Nanobody swaps against a DUF59 domain-containing protein

The target, a DUF59 domain-containing protein from Nitrososphaerota: MDKEKVLDQIWENLSYVIDPEVGVSILDLNLVQKLELSDDGTVNIEVRMTTPACPAMLAYQLANDVVEALKKVPEVKKINFKLLDHYMADQINEAIKESLEEKPA

The starting nanobody binder (both chains are numbered sequentially): QVQLAETGGGLVQPGGARTLSCAASESFASMVIVGWYRQAPGKPRELVAEIFNDGATGYGDSLKGRFTISRDNAANTVNLQMNNLAPEDTALYYCNAFSRRGGKYHTYWGQGTQVTVSS

A model of the two together, with the target as the first chain:
């Protein structure tokens, strides 16, 4: 694959993901802490929360929006997602596994 | 469409206790997160408590350990035990459930139950 082209598409899709607390793109808030694309189409992504104590519902919504944005890129075959800096991060990271296993629309 | 119904509101003396209950038209086991929120007149809605389907719980910052959320799987309810109530706890209390099905998120809110703490 052309990794630079695929990464550009990934970053473009992530730019539309909105932090539900602040109402702006997660890129403008620098919430993406790690983004790596492997030749086999595996993405490793780590995202932090602006407010660690925000309702877990909002953090889970954000995590799912990130996963869905990545699924829209055809070259992305597998997603390893990790939420950082949230008081219930362990529970959210466990719950997001169902979304990682769902087939793309 | 999931329907949520809150019960248990009413008038309470300061220092009193009350249990709110949220019943659902579907099993709460299918909900990733269920929560209690409250809104006082002229103020934004705020988190009171939330519970994951694995039983892990979280609470809003200002509750000082006075409130406890729990799940009753047999009754299919999510309950909020409120202790040592004060006038600042006067609000409309809402149940919320959040699910993910078929690649989409669904958020459900009840109509709310009023808790009024008077002197």
């Amino acid at each position: 694959m052309d990794k630079e082209k695929v990464l550009d598409q990934i970053w473009e899709n992530l730019s539309y993901v909105i932090d539900p607390e602040v109402g702006v793109s997660i890129l403008d808030l620098n919430l993406v802490q790690k983004l790596e694309l492997s030749d086999d189409g595996t993405v490793n992504i780590e995202v932090r929360m602006t407010t660690p104590a925000c309702p877990a519902m909002l953090a889970y919504q954000l995590a799912n929006d990130v996963v869905e944005a990545l699924k829209k890129v055809p070259e992305v075959k597998k997603i390893n997602f990790k939420l950082l800096d949230h008081y219930m991060a362990d529970q959210i990271n466990e719950a997001i596994k169902e979304s990682l296993e769902e087939k793309p629309a | 469409q999931v329907q949520l119904a809150e019960t248990g509101g009413g008038l309470v003396q300061p220092g009193g206790a009350r249990t709110l209950s949220c019943a659902a038209s579907e099993s709460f086991a299918s909900m990733v997160i269920v929560g209690w929120y409250r809104q006082a007149p002229g103020k934004p809605r705020e988190l009171v408590a939330e519970i994951f389907n694995d039983g892990a719980t979280g609470y809003g910052d200002s509750l000082k350990g006075r409130f406890t959320i729990s799940r009753d799987n047999a009754a299919n309810t999510v309950n909020l035990q409120m202790n040592n109530l004060a006038p600042e706890d006067t609000a409309l209390y809402y149940c919320n459930a959040f699910s993910r099905r078929g690649g989409k998120y669904h958020t459900y809110w009840g109509q709310g139950t009023q808790v009024t703490v008077s002197s």

Every structure and every effect on binding here is a computational prediction, not a measurement.

1. What does Val32Ser/Phe98Trp/Tyr105Phe do to the starting binder? The variant is expected to bind much more weakly. Originally, Val32 in CDR1 rests on target Tyr60, while in CDR3 Phe98 covers target Met57, Tyr60 and Gln61, and Tyr105 meets target Asn64. No reliable pose emerges after the swaps, so none can be singled out. The starting design remains the reference for comparison.

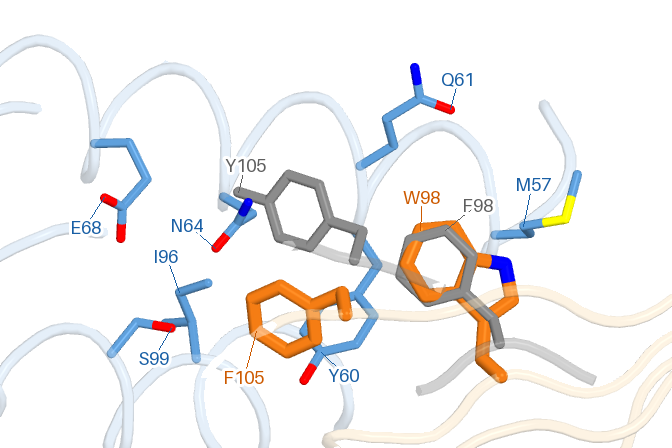
Tyr105Phe and Phe98Trp near target Met57, Tyr60, Gln61 and Asn64, with old side chains gray, new ones orange and target residues blue. In every panel, a dashed line is a polar contact in that particular model; the text goes by what most predictions agree on, which may be fewer bonds.

2. How does Asn53Arg/Asp54Thr/Gly58Met fare in CDR2? The model makes it more likely to bind, and it becomes the reference. These positions previously offered little contact. Now Arg53 forms a salt bridge with target Glu98, Thr54 hydrogen-bonds to target Gln91, and Met58 lies against target Ala53, His86 and Met88. Binder Glu50 also trades a hydrogen bond to target Tyr87 for one to the target's Met57 backbone. Any of these could contribute.

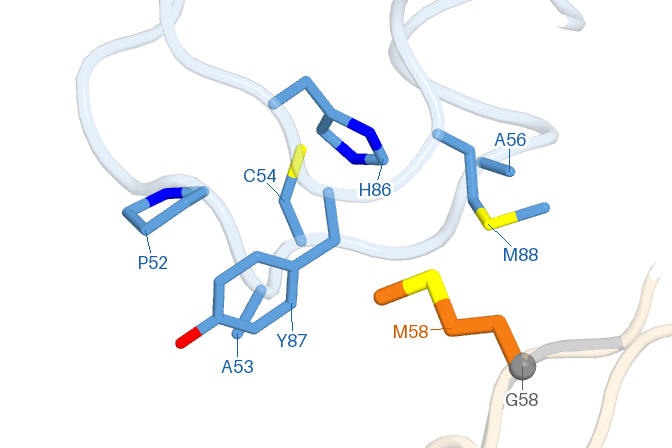
Gly58Met beside target Ala53, His86, Tyr87 and Met88.

3. What happens with Arg53Gly alone? A weaker binder is expected, so Arg53 stays. Glycine gives up the salt bridge to target Glu98, suggesting that this charge pair helps. Packing shifts too: binder Ile33 moves from target Tyr60 to Met57, and binder Phe98 leaves target Gln61.

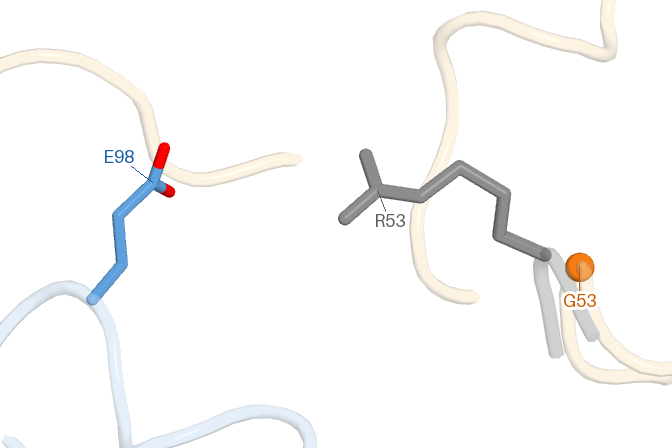
Arg53Gly and target Glu98.

4. What comes of Ile33Phe/Glu50Met? By the model, binding is far less likely, and both swaps are dropped. In the reference, CDR1's Ile33 touches target Ala56 and Tyr60, while CDR2's Glu50 sits on target Pro55 and Ala56 and hydrogen-bonds to the backbone of Ala56 and Met57. The variant has no dependable pose. Methionine cannot replace those bonds, though the larger ring at 33 may also matter.

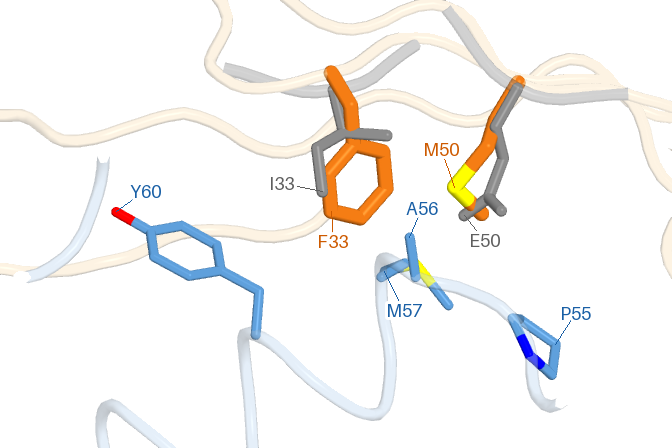
Glu50Met and Ile33Phe overlaid on the earlier pose, near target Pro55, Ala56, Met57 and Tyr60.

5. Where does Val32Ile/Tyr105Asp lead? It is expected to be a stronger binder and takes over as the reference. Ile32 keeps valine's contact with target Tyr60. Tyr105 had lain against target Gln61 and Asn64 and hydrogen-bonded to Asp65; Asp105 bonds to Asn64 instead, despite the like charge of Asp65 nearby. Binder Thr107 gains a hydrogen bond to target Gln61, and binder Arg100 settles against target Asn64, while Ile33 loses target Tyr60. The two swaps' contributions cannot be separated.

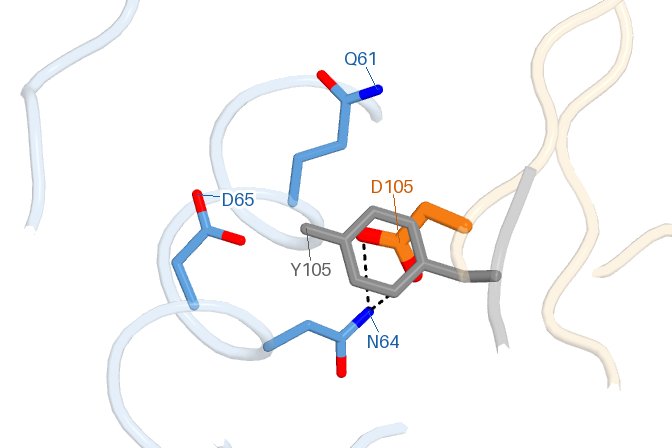
Tyr105Asp among target Gln61, Asn64 and Asp65.

6. What about Phe98Leu in CDR3? Binding becomes more likely, by the model, making this the new reference. Leucine covers the same target residues as phenylalanine: Met57, Tyr60 and Gln61. Binder Asp105 now meets target Gln61 and is no longer close to target Asp65. The smaller hydrophobic side chain may let the loop settle more comfortably.

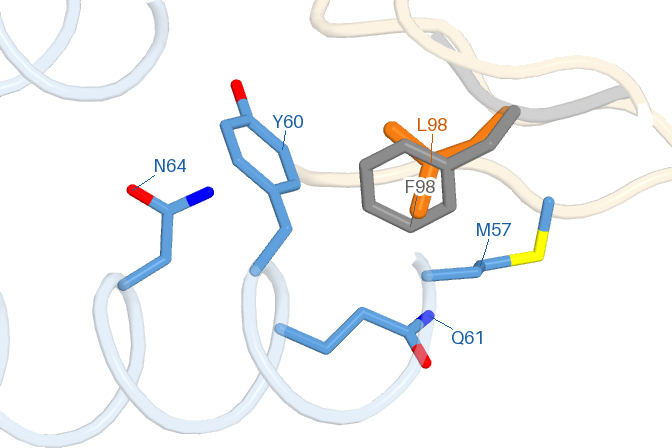
Phe98Leu beside target Met57, Tyr60, Gln61 and Asn64.

7. How does Glu50Trp/Thr54Asn/Thr107Leu compare? It is expected to be a far weaker binder and is set aside. The swaps replace Glu50, bonded to the target backbone, along with Thr54 and Thr107, bonded to target Gln91 and Gln61 respectively. No convincing pose results. Lost hydrogen bonds or tryptophan's bulk could be responsible.

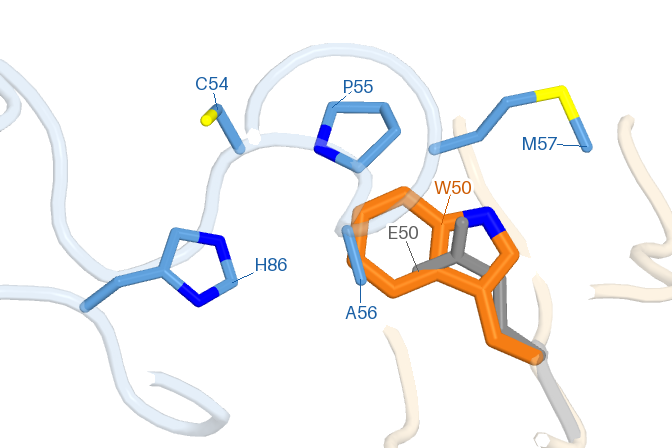
Glu50Trp overlaid on the earlier pose, near target Pro55, Ala56 and Met57.

8. What follows from Met58Leu/Asp105Glu? The model rates this pair less likely to bind, and the reference stands. Leu58 keeps target Met88 but exchanges Ala53 and His86 for Tyr87. Glu105 retains the hydrogen bond to target Asn64 while shifting from Gln61 to Tyr60. Binder Arg100 gains a bond to target Asn64 but approaches the like-charged Lys71. Even these conservative swaps seem to alter the fit, though the contacts point to no single cause.

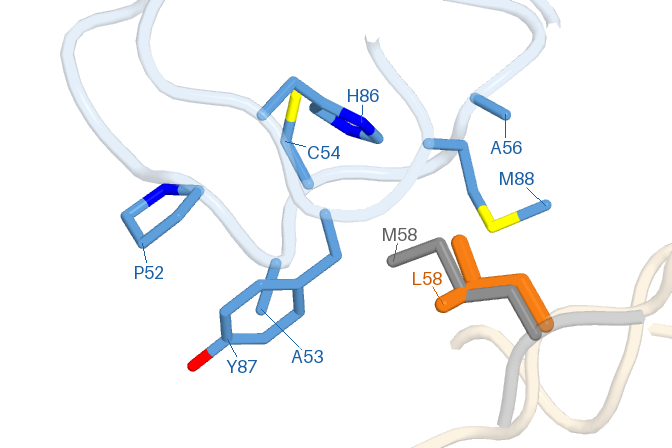
Met58Leu among target Ala53, His86, Tyr87 and Met88.

9. What is the effect of Ile33Trp/Leu98Trp/Asp105Asn? Much weaker binding is expected, and nothing carries forward. Ile33 touched target Ala56 and Met57, whereas Trp33 spreads over Ala56, Tyr60, Met88, Gln91, Ile92 and Ala95. Trp98 loses target Gln61, and Asn105 bonds to target Tyr60 instead of Asn64. Binder Phe52 leaves target Ala56 and Ile92 for Glu94, which also pairs with Arg53, and Thr54 loses its bond to target Gln91. The bulky rings may gain contact at the cost of displacing CDR2.

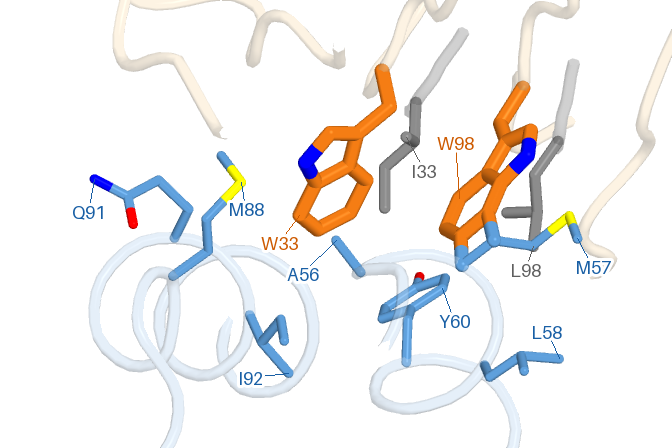
Ile33Trp and Leu98Trp near target Ala56, Met57, Tyr60, Met88, Gln91 and Ile92.

10. How does Phe52His play out in CDR2? This variant is far less likely to bind, by the model, so Phe52 stays. Phenylalanine nestles among target Ala56, Met88, Gln91 and Ile92, while histidine yields no trustworthy pose. Its smaller, more polar ring probably suits this largely hydrophobic patch poorly.

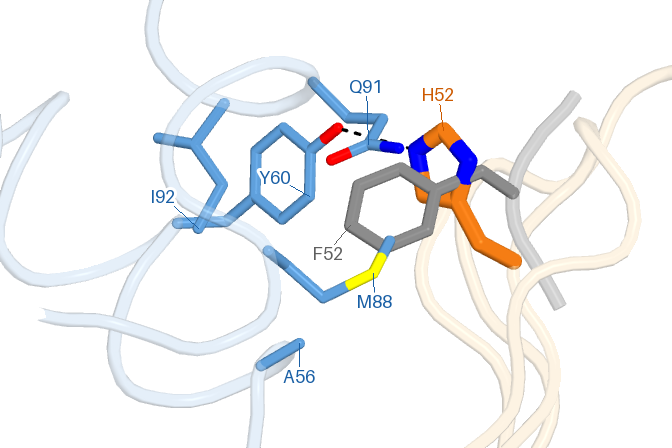
Phe52His overlaid on the earlier pose, among target Ala56, Met88, Gln91 and Ile92.

11. What does Arg100Leu do in CDR3? The expectation is a much weaker binder, and arginine is retained. Arg100 forms salt bridges with target Glu68 and Glu102 and hydrogen-bonds to Ser99. Leucine only grazes target Tyr60, Ser99 and Glu102, and binder Asp105 loses target Gln61. This acidic area appears to need a long, positively charged partner.

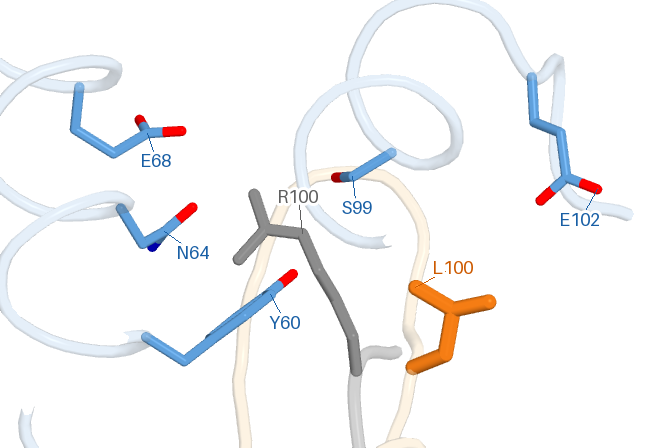
Arg100Leu near target Tyr60, Glu68, Ser99 and Glu102.

12. And Thr54His? It is expected to bind more weakly, so the reference keeps Thr54. Threonine's hydrogen bond to target Gln91 gives way to glancing contact with Gln91, Glu94 and Glu98. Farther off, binder Arg100 loses its salt bridge to target Glu102. A short hydroxyl side chain may be better placed to meet Gln91 than a ring is.

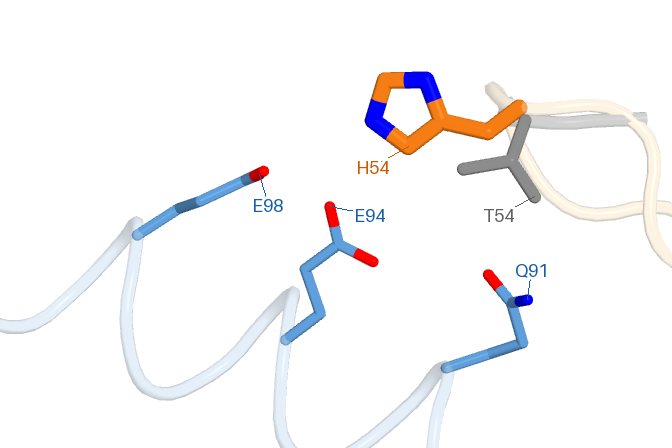
Thr54His beside target Gln91, Glu94 and Glu98.

13. What results from Glu50Met/Gly103Glu? The model finds binding much less likely, and neither swap is kept. There is no reliable pose, as with Met50 in round 4. Losing Glu50's bonds to the target backbone is a plausible shared cause. However, CDR3's Gly103 skims target Glu68 and Glu102, so a glutamate there could also be repelled.

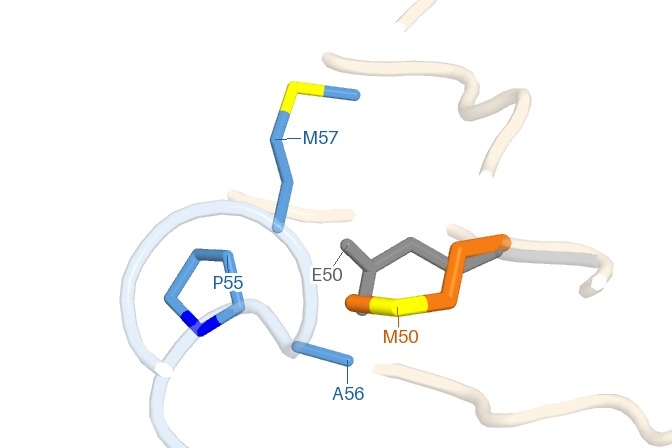
Glu50Met overlaid on the earlier pose, beside target Pro55, Ala56 and Met57.

14. How does CDR3 respond to Leu98Ser/Gly103Ala/Asp105Thr? A far weaker binder is expected, leaving the reference unchanged. Ser98 merely brushes target Met57, where leucine covered Met57, Tyr60 and Gln61. Ala103, like glycine, makes little contact, and Thr105 keeps the bond to target Asn64. Binder Ile33 and Asn96 both lose target Met57, and Thr107 loses its bond to target Gln61. Reduced hydrophobic packing is a likely, though unisolated, cause.

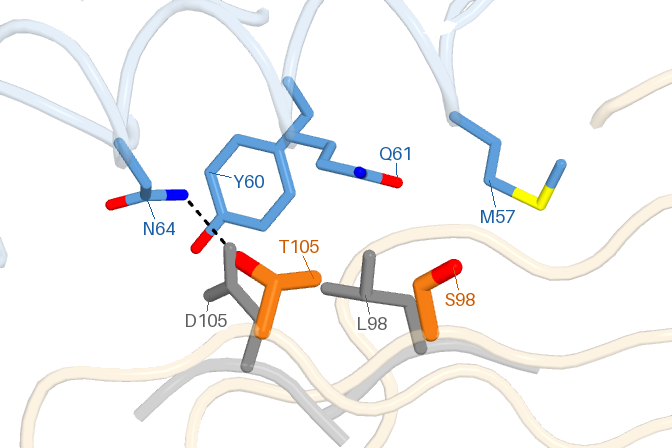
Asp105Thr and Leu98Ser near target Met57, Tyr60, Gln61 and Asn64.

15. Where does Thr54Met/Arg100Tyr/Gly103Met land? By the model it is much less likely to bind, and it is discarded. Met54 forfeits the bond to target Gln91. Tyr100 still bonds to target Ser99 but cannot form salt bridges with Glu68 and Glu102. Met103 reaches target Lys103, while binder Leu98 and Asp105 lose packing around target Gln61. As in round 11, the missing positive charge may matter.

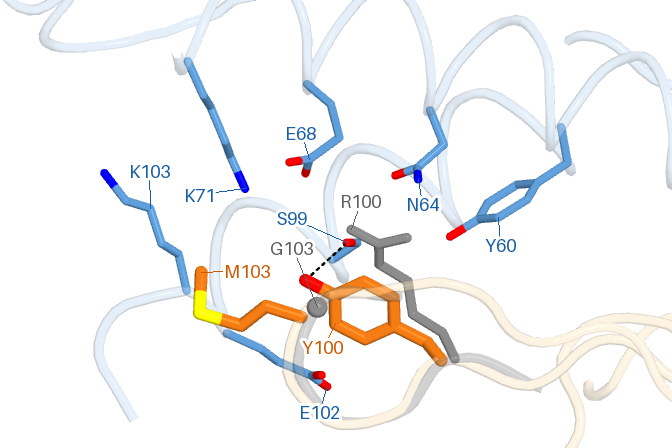
Arg100Tyr and Gly103Met near target Glu68, Ser99, Glu102 and Lys103.

16. What does Phe52Lys/Thr54Ile bring? Binding is expected to be far weaker, so the reference holds. No credible pose is found. Lysine would bring a charge to the patch around target Met88 and Ile92, and isoleucine lacks the hydroxyl that bonded to target Gln91. Either could hurt.

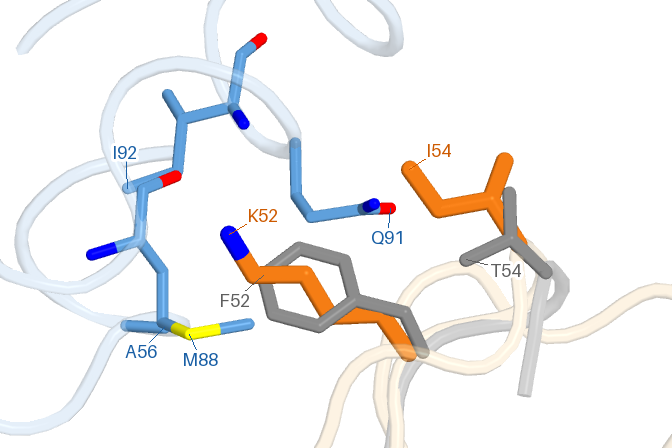
Phe52Lys and Thr54Ile overlaid on the earlier pose, near target Ala56, Met88, Gln91 and Ile92.

17. What happens with Phe52Asn/Ala56Gln in CDR2? The model makes this design far less likely to bind, and it is not adopted. Binder Ala56 had rested against target Gln91, which Phe52 also touches; the variant has no dependable pose. Glutamine may crowd that spot, but the result also fits the other polar replacements of Phe52.

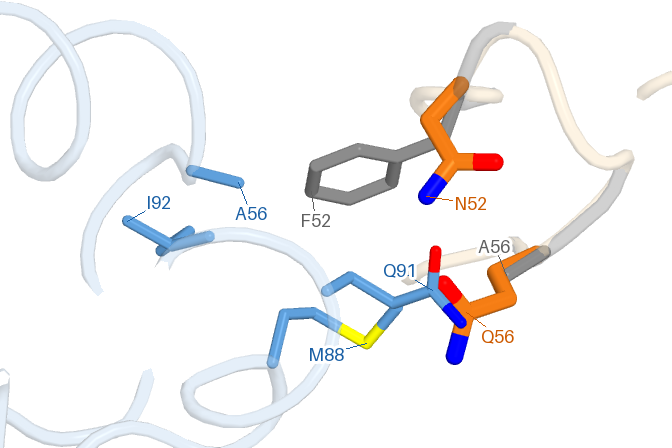
Phe52Asn and Ala56Gln overlaid on the earlier pose, near target Ala56, Met88, Gln91 and Ile92.

The best design is the reference from round 6, carrying Val32Ile/Asn53Arg/Asp54Thr/Gly58Met/Phe98Leu/Tyr105Asp. It has a confidently modelled interface and is expected to be a much stronger binder than the starting nanobody.

Its sequence: QVQLAETGGGLVQPGGARTLSCAASESFASMIIVGWYRQAPGKPRELVAEIFRTGATMYGDSLKGRFTISRDNAANTVNLQMNNLAPEDTALYYCNALSRRGGKDHTYWGQGTQVTVSS

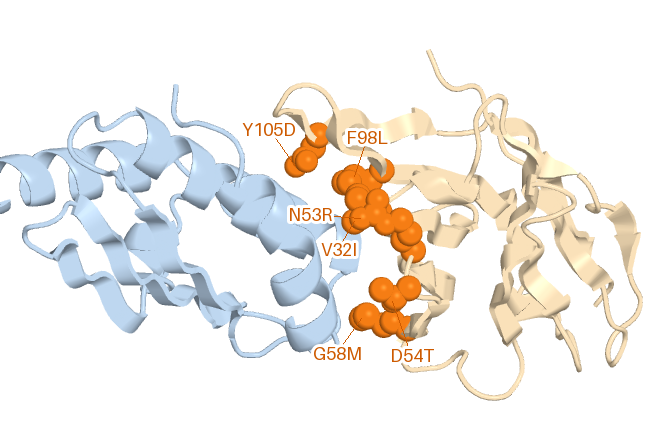
The whole final complex, with the target pale blue, the binder pale orange and side chains that differ from the start as orange spheres.

What does this target want from a binder? The predictions favor hydrophobic side chains of the right size: Phe52 against target Ala56, Met88 and Ile92, and Leu98 across target Met57, Tyr60 and Gln61. They also favor positive charge facing the target's glutamates, with Arg100 at Glu68 and Glu102 and Arg53 at Glu98, and the small polar Thr54 at target Gln91. Single swaps support each of these choices.

Evidence from combined swaps also favors Glu50 bonding to the target's Ala56 and Met57 backbone, Ile32 and Ile33 for aliphatic packing, Met58 near target His86 and Met88, and Asp105 and Thr107 bonding to target Asn64 and Gln61 respectively.

Above all, the predictions argue against a polar residue at binder position 52 or an uncharged one at 100. Less directly, they discourage hydrophobic replacements at 50, large rings at 33, and tryptophan or serine at 98.